Student: The target is a ribbon-helix-helix domain-containing protein from Elstera: MPTHPDTRPPRRASPLLSDSTLRCQTVRIGTRRTSLRLEPEMWDALETITRLTGRSLPQVMTDIDLYRQQSSLTSAVRVVILKFFRAAALDSAAPPTHWLDSAIRPPRATPPERQRA

The starting nanobody, numbered sequentially along its chain, is: QVKLEESGGGSVQTGGSLRLTCAASGRTSSLIEMGWFRQAPGKEREFVSGINLIIGITGYADSVKGRFTISRDNAKNTVDLQMNSLKPEDTAIYYCAAESKGGSMTDEKDYDYWGQGTQVTVSS

Here is the predicted structure of the unmutated complex.
């Protein structure tokens, strides 16, 4: 049961703000669907992650949901995007699936590429 | 379904420069990475440099950092390797390679497409 109401993502209260940077899309997580509101740049980043890794958006979203624990889905998605591109920059030799796995999973997972270097 | 052709190899004296070009043709839209490997006589083929074609991240072997620069021309579907401050130990056959599966940049087994190689000879 939630005890902190301010853990919810910000909401736009008025349709009069037609220039909102947030875009709503329905995504599949496992067998269910949910709506997600993200900036266009975040949707573009998710597409890039799917192209690089060969994983589908439902697969990526399902894994994010599985490991997010107490975080909201929206917050977890933004953090995964950040961590993915940080991993790419810091360990460019690793395959992109390792960037994604390190972004989704708990921090003590050991990337295979560092063990080989 | 992807063809790679290297050019720009040749002979140069120590301290000189060469620029290698790899031209990709065919179904190039599926490519994720391109890179350069080299093989000196009696040695195993080793990674030299690579570039992720989607996000532009580059990588270099320690032995060439600061001397070699990889770059891409998206309009021409080419990848170049500018080799400066060449040393005799840079003498090798240089191979262009490409992959479409999202493997490791440095692991030659992850590369599906290979050029025929171009000779680089650095004399003292």
């Amino acid at each position: 049961m939630p005890t902190h109401p301010d853990t919810r993502p910000p909401r736009r209260a008025s349709p009069l703000l037609s220039d909102s940077t947030l875009r709503c899309q329905t995504v599949r997580i496992g067998t269910r669907r949910t709506s997600l509101r993200l900036e266009p740049e975040m949707w573009d980043a998710l597409e890039t992650i799917t192209r690089l890794t060969g994983r589908s958006l439902p697969q990526v979203m399902t894994d994010i949901d599985l490991y997010r624990q107490q975080s909201s889905l929206t917050s977890a998605v933004r953090v995964v995007i950040l961590k993915f591109f940080r991993a790419a920059a810091l360990d460019s030799a690793a395959p992109p699936t390792h960037w994604l796995d390190s972004a989704i999973r708990p921090p003590r997972a050991t990337p295979p590429e560092r063990q080989r270097a | 379904q992807v063809k790679l052709e290297e050019s720009g190899g040749g002979s140069v004296q120590t301290g000189g420069s060469l620029r290698l070009t790899c031209a990709a043709s065919g179904r190039t839209s599926s490519l994720i990475e391109m890179g350069w490997f080299r093989q000196a006589p009696g040695k195993e083929r080793e990674f030299v440099s690579g570039i992720n074609l989607i996000i532009g991240i580059t990588g270099y072997a320690d032995s060439v950092k600061g001397r070699f620069t990889i770059s891409r021309d998206n309009a021409k579907n080419t990848v170049d390797l500018q080799m400066n401050s060449l040393k005799p130990e840079d003498t090798a056959i240089y191979y262009c390679a490409a992959e479409s599966k999202g493997g490791s940049m440095t692991d030659e087994k992850d590369y599906d497409y290979w050029g025929q190689g171009t000779q680089v000879t650095v004399s003292s």

Tutor: Every structure and effect we discuss is a prediction, and none rests on binding measurements.

Student: What does Gly59→Ser do in the binder's CDR2?

Tutor: Gly59 only grazes target Ser92. Predicted binding is essentially unchanged, so the parent sequence stays. The serine brushes target Ser92 and Ala93, and binder Ser104 now rests against target Pro95. A small polar side chain seems to fit here without adding much.

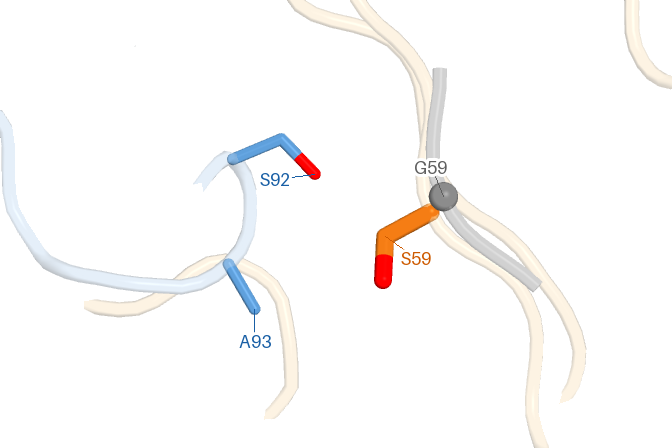
Gly59→Ser beside target Ser92 and Ala93, with the old side chain in gray, the new one in orange and target residues in blue. The close-ups each come from a single predicted structure, whose polar contacts are dashed; some don't hold up in repeat predictions, and the text doesn't count them.

Student: And Gly102→Asp, in CDR3?

Tutor: Gly102 lies lightly against target Leu52, Pro95 and Pro96. The candidate is a much poorer predicted binder, and the model cannot place it reliably. A charged group may be hard to accommodate in these nonpolar surroundings, or the loop may need glycine's flexibility.

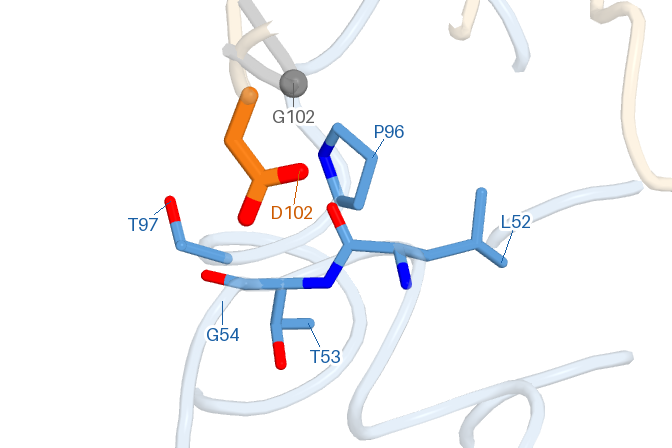
Gly102→Asp overlaid on the parent pose, near target Leu52, Thr53, Pro96 and Thr97.

Student: What about Asp107→Tyr, further along that loop?

Tutor: Binder Asp107 has no consistent contact with the target. The substitution is predicted to weaken binding greatly. Tyrosine makes no lasting contact either, so the contacts do not explain the loss; an effect on the shape of CDR3 is one possibility.

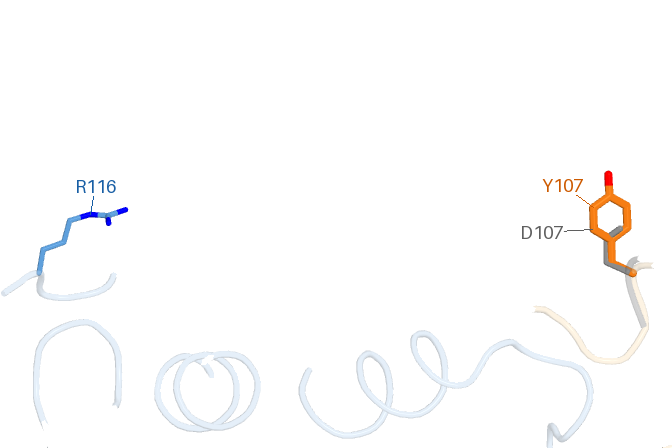
Asp107→Tyr with target Arg116.

Student: How does Asn52→Gln/Ile54→Thr/Thr106→Asn fare?

Tutor: In the binder's CDR2, Asn52 skims target Leu52 and Trp99, while Ile54 packs against target Arg51 and Leu52. Binder Thr106, in CDR3, just reaches target Ala93. This candidate is far less likely to bind, by the model, and has no dependable pose. Replacing isoleucine with a smaller, polar threonine could cost hydrophobic packing, but the three effects cannot be separated.

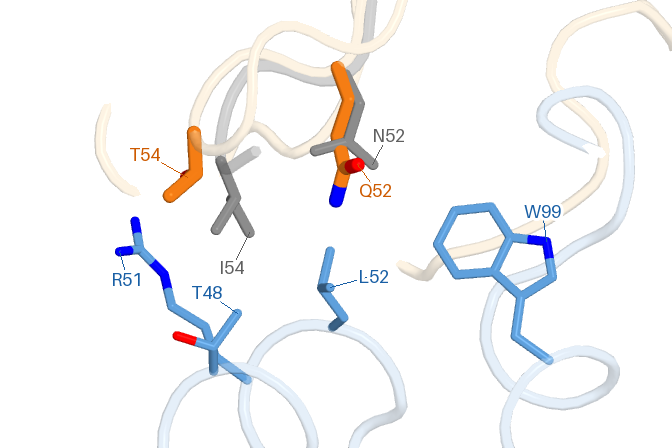
Ile54→Thr and Asn52→Gln overlaid on the parent pose, with target Thr48, Arg51, Leu52 and Trp99.

Student: Suppose the substitution is Gly102→Thr.

Tutor: This is again the glycine that grazes target Leu52, Pro95 and Pro96. The candidate underperforms badly in silico. Yet threonine hydrogen-bonds to the backbone of target Leu52 and packs against target Thr53 and Thr97, so extra contacts need not mean a better design. Since an uncharged residue also fares poorly, the position probably needs glycine's small size or backbone freedom.

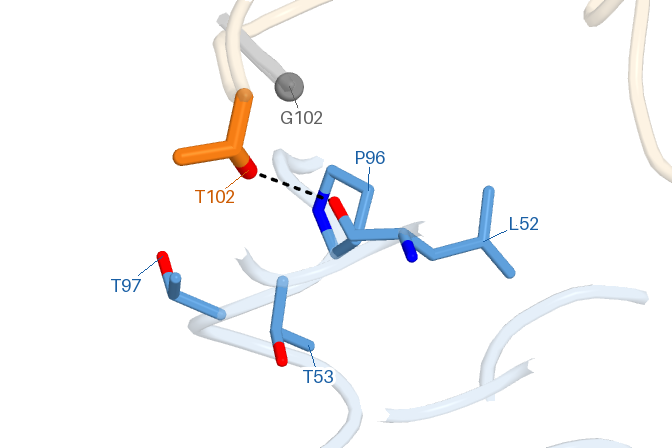
Gly102→Thr among target Leu52, Thr53, Pro96 and Thr97.

Student: What happens next door, with Gly103→Ser?

Tutor: Binder Gly103 sits at the edge of target Ala94, Pro95 and Pro96. The candidate is expected to be a weaker binder. Serine keeps faint contact with the prolines and loses that with Ala94. Its hydroxyl may be poorly matched to this nonpolar stretch, though such small contact changes leave the cause uncertain.

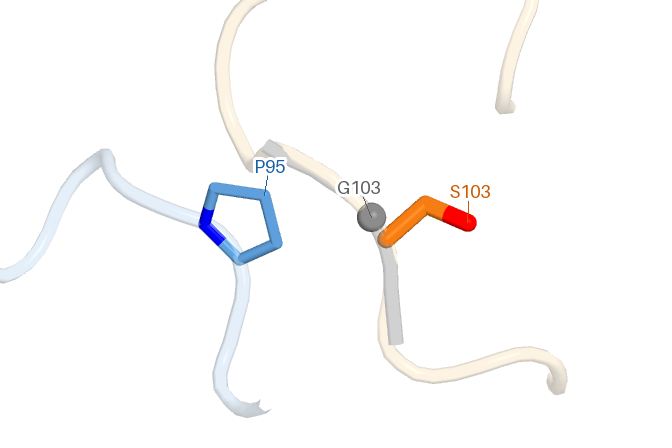
Gly103→Ser next to target Pro95.

Student: Does Ser29→Val, in CDR1, make a difference?

Tutor: Binder Ser29 has only glancing contact with target Arg51. Valine is predicted to weaken binding sharply, and no reliable complex emerges. The original contact hardly accounts for that, although a branched, nonpolar side chain might disturb the loop.

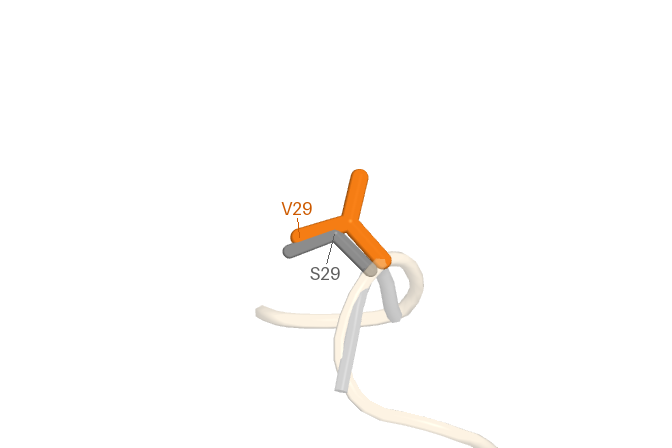
Ser29→Val overlaid on the parent pose, with no target residue near enough to be drawn.

Student: What of Ile57→Met?

Tutor: Ile57, in the binder's CDR2, nestles against target Ala88 and Ser92, where a helix gives way to a loop. The methionine candidate is a far poorer predicted binder, with an uncertain pose. Both residues are hydrophobic, so shape probably matters: methionine is longer and more flexible, and lacks isoleucine's branch near the backbone.

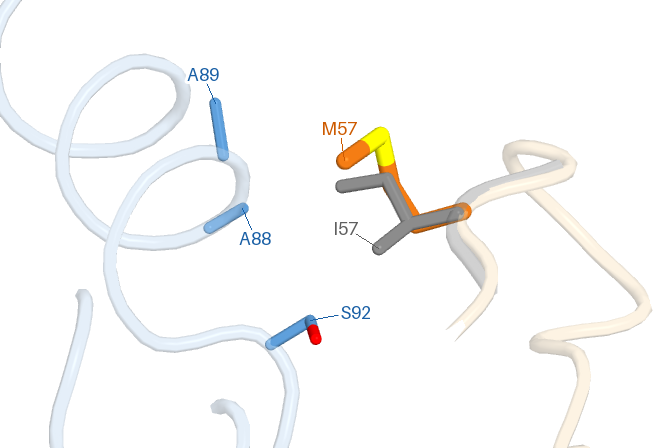
Ile57→Met beside target Ala88, Ala89 and Ser92.

Student: And Thr106→Asp?

Tutor: Binder Thr106 makes just a passing contact with target Ala93. By the model, binding becomes much less likely, and the nanobody has no settled position. A negative charge may be unwelcome here or may reshape CDR3, but the contacts offer little evidence.

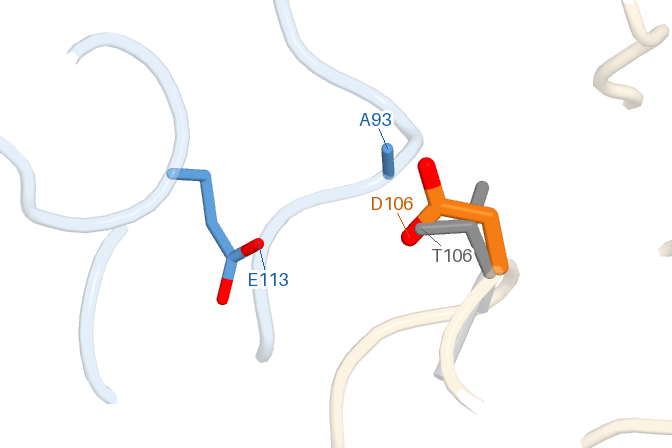
Thr106→Asp overlaid on the parent pose, with target Ala93 and Glu113.

Student: How about Gly102→Arg/Gly103→Val/Thr106→Ser, all in CDR3?

Tutor: Between them, the glycines skim target Leu52 and the stretch from Ala94 to Pro96, and the threonine brushes target Ala93. The combination underperforms by a wide margin in silico and yields no trustworthy pose. That fits the earlier losses on replacing binder Gly102, without proving that arginine is responsible.

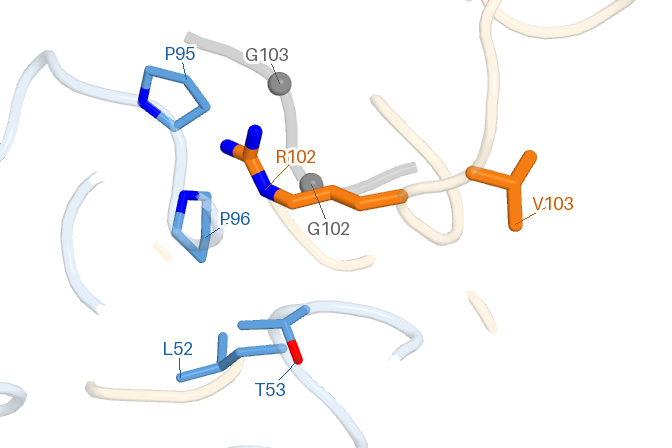
Gly102→Arg and Gly103→Val overlaid on the parent pose, near target Leu52, Thr53, Pro95 and Pro96.

Student: What comes of Asn52→Tyr/Ile57→Leu/Ser104→Thr?

Tutor: Binder Asn52 lightly touches target Leu52 and Trp99, binder Ile57 packs against target Ala88 and Ser92, and binder Ser104 hydrogen-bonds to the backbone of target Ala93. The candidate is expected to be a much weaker binder, and its placement is unclear. Tyrosine's bulk or leucine's different branching could upset the fit, but neither is tested alone.

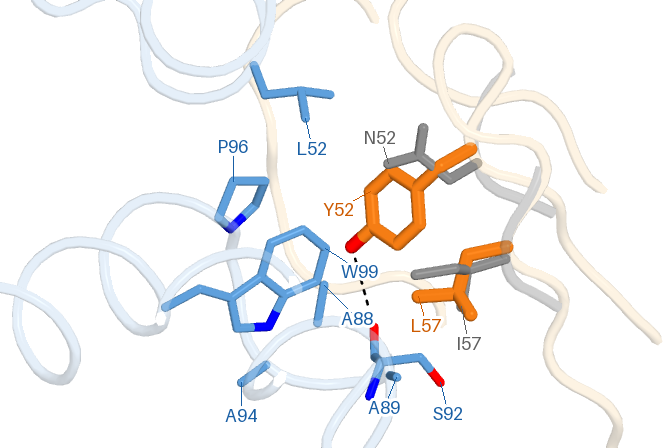
Ile57→Leu and Asn52→Tyr with target Leu52, Ala88, Ser92, Pro96 and Trp99.

Student: What does Ile57→Val do?

Tutor: It removes one carbon from the side chain lying against target Ala88 and Ser92. This is predicted to strengthen binding, and the candidate becomes the parent sequence. Valine still packs against Ser92, though no longer against Ala88. It keeps the branch near the backbone, and its shorter reach may let the surrounding loop seat more comfortably.

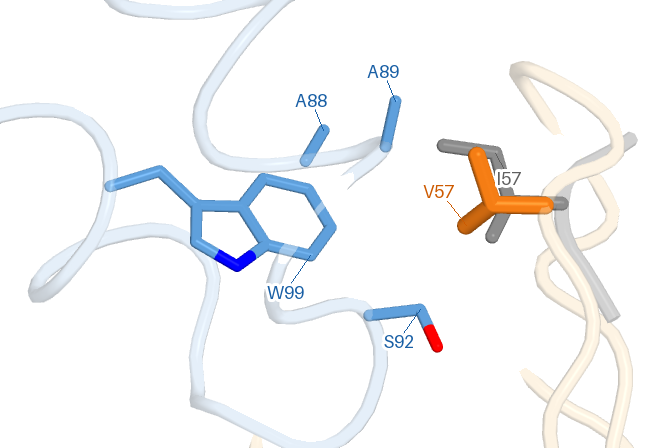
Ile57→Val near target Ala88, Ala89, Ser92 and Trp99.

Student: From there, what about Val57→Phe?

Tutor: The valine rests on target Ser92. With phenylalanine, the design is far less likely to bind, by the model, and lacks a convincing pose, so valine stays. Taken with the methionine result, this suggests a tight space suited to a short, branched side chain.

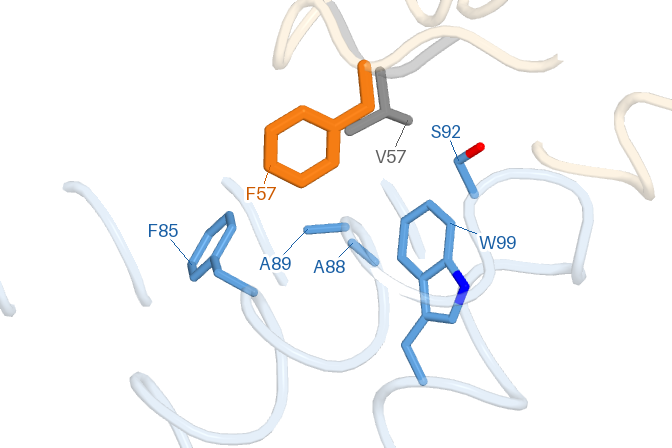
Val57→Phe with target Phe85, Ala88, Ala89, Ser92 and Trp99.

Student: How does Glu33→Thr/Ser104→Ala/Glu108→Ala compare?

Tutor: Binder Glu33, in CDR1, grazes target Ser92. In CDR3, Ser104 hydrogen-bonds to the backbone of target Ala93 and packs against target Pro95, while binder Glu108 has no steady contact. The candidate outperforms the parent sequence in silico, and all three substitutions carry forward. Binder Ala104 keeps the proline packing without the hydrogen bond, and neither Thr33 nor Ala108 consistently touches the target. Shedding charge and polarity near a largely nonpolar surface may help, but no single substitution can take the credit.

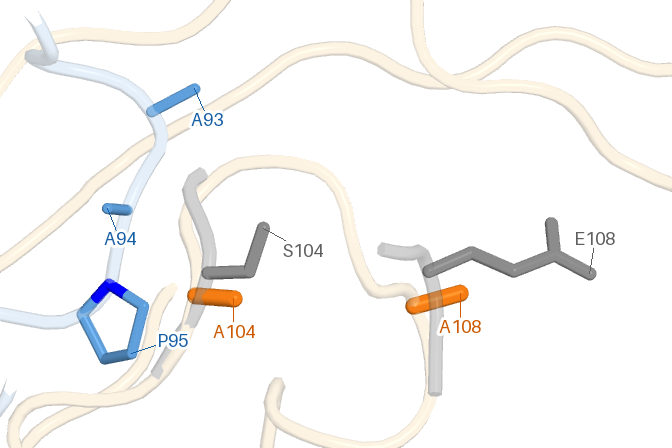
Ser104→Ala and Glu108→Ala with target Ala93, Ala94 and Pro95.

Student: And Gly103→Leu on that background?

Tutor: Here the glycine is in light contact with target Pro95 and Pro96. The candidate performs about equally in silico, so the parent sequence is kept. Leucine likewise only brushes the prolines, while binder Val57 gains packing against target Trp99. Size alone therefore seems unlikely to explain serine's earlier loss, although the two are tested in different backgrounds.

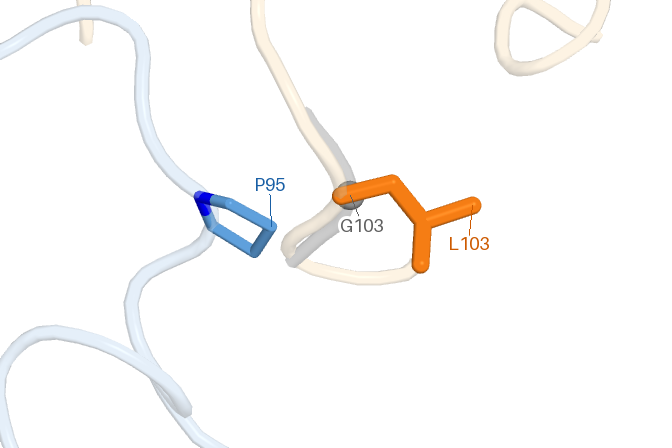
Gly103→Leu next to target Pro95.

Student: What follows from Ser29→Asp/Ile32→Leu/Thr33→Asp in CDR1?

Tutor: In this parent sequence, the backbone of binder Ser29 hydrogen-bonds to target Arg51, binder Ile32 packs against target Leu52, and binder Thr33 makes no regular contact. Together the substitutions are predicted to weaken binding severely, leaving the pose unresolved. Added negative charge or altered packing on Leu52 could be responsible. A nearby target arginine evidently does not guarantee that aspartate will help.

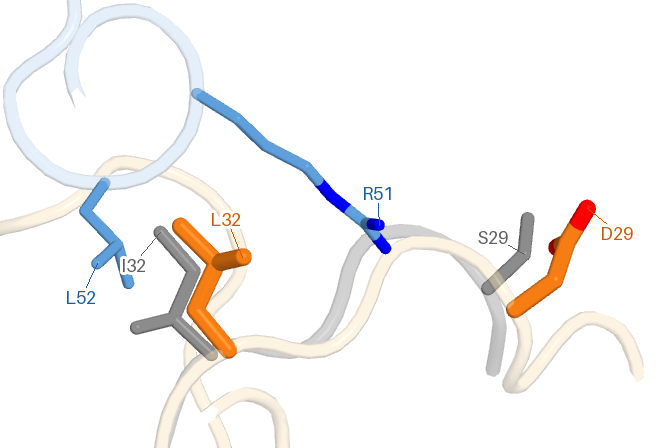
Ile32→Leu and Ser29→Asp beside target Arg51 and Leu52.

Student: What about Gly59→Phe?

Tutor: Binder Gly59 still scarcely reaches target Ser92. The phenylalanine candidate is a better predicted binder and takes over as the parent sequence. Its ring packs against target Ala93. Serine made little difference here, so the gain plausibly comes from a nonpolar side chain large enough to cover that alanine.

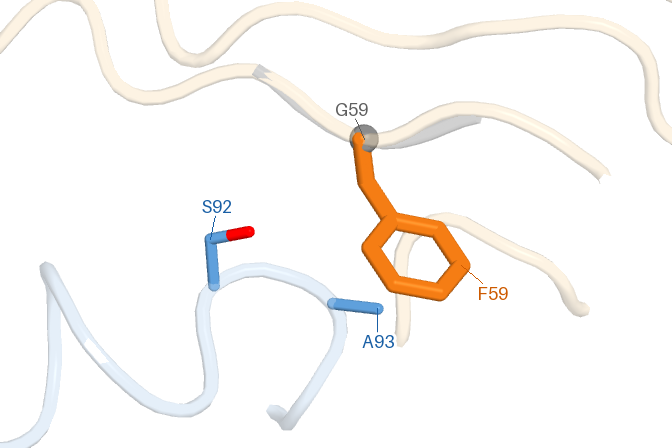
Gly59→Phe beside target Ser92 and Ala93.

Student: And Gly103→Gln/Ala104→Met/Met105→Ile?

Tutor: Binder Gly103 skims target Ala94, Pro95 and Pro96, and binder Ala104 rests on that Pro95. Binder Met105 packs against target Ser92 and Ala93 and forms a backbone-to-backbone hydrogen bond with the latter. The candidate is expected to be a far weaker binder. Glutamine only brushes the prolines, and the new Met104 packs against target Ala93 and Pro95. Ile105 keeps the hydrogen bond and the Ala93 packing but gives up packing on Ser92. That loss, crowding or glutamine's polarity might matter; the combination cannot tell us which.

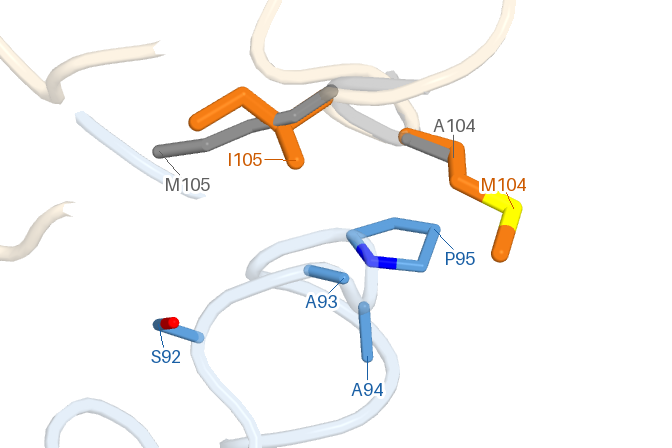
Met105→Ile and Ala104→Met along target Ser92, Ala93, Ala94 and Pro95.

Student: Which design comes out best overall?

Tutor: The one carrying Glu33→Thr/Ile57→Val/Gly59→Phe/Ser104→Ala/Glu108→Ala. It is a far better predicted binder than the starting nanobody, and the model is confident of its interface.

Its sequence is: QVKLEESGGGSVQTGGSLRLTCAASGRTSSLITMGWFRQAPGKEREFVSGINLIIGVTFYADSVKGRFTISRDNAKNTVDLQMNSLKPEDTAIYYCAAESKGGAMTDAKDYDYWGQGTQVTVSS

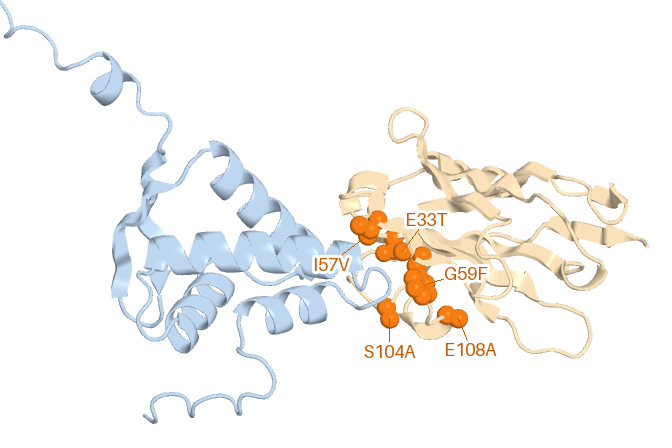
The whole final complex, with the target in pale blue, the binder in pale orange and side chains that differ from the start as orange spheres.

Student: So what does this target want from a binder?

Tutor: The predictions favor mostly nonpolar packing on two neighboring areas. On the helical surface, binder Ile32, Ile54 and Ile55 gather around target Leu52, with Ile54 also meeting target Arg51 and Ile55 meeting target Trp99. These isoleucines look worth keeping, though none is tested alone.

Along the target loop from Ser92 to Pro95, the predictions favor a short, branched valine at binder position 57 against Ser92 and a large nonpolar phenylalanine at 59 against Ala93. A small alanine at binder position 104 suffices against Pro95, and Met105 covers Ser92 and Ala93. Backbone hydrogen bonds from binder Thr58 to target Ser92 and from binder Met105 to target Ala93 complete the modelled fit.

They also favor keeping binder Gly102, along with Ser29, Thr106 and Asp107, despite the few contacts these make. The binder substitutions to avoid are long or bulky side chains at 57, serine at 103 and added negative charge at 102 or 106.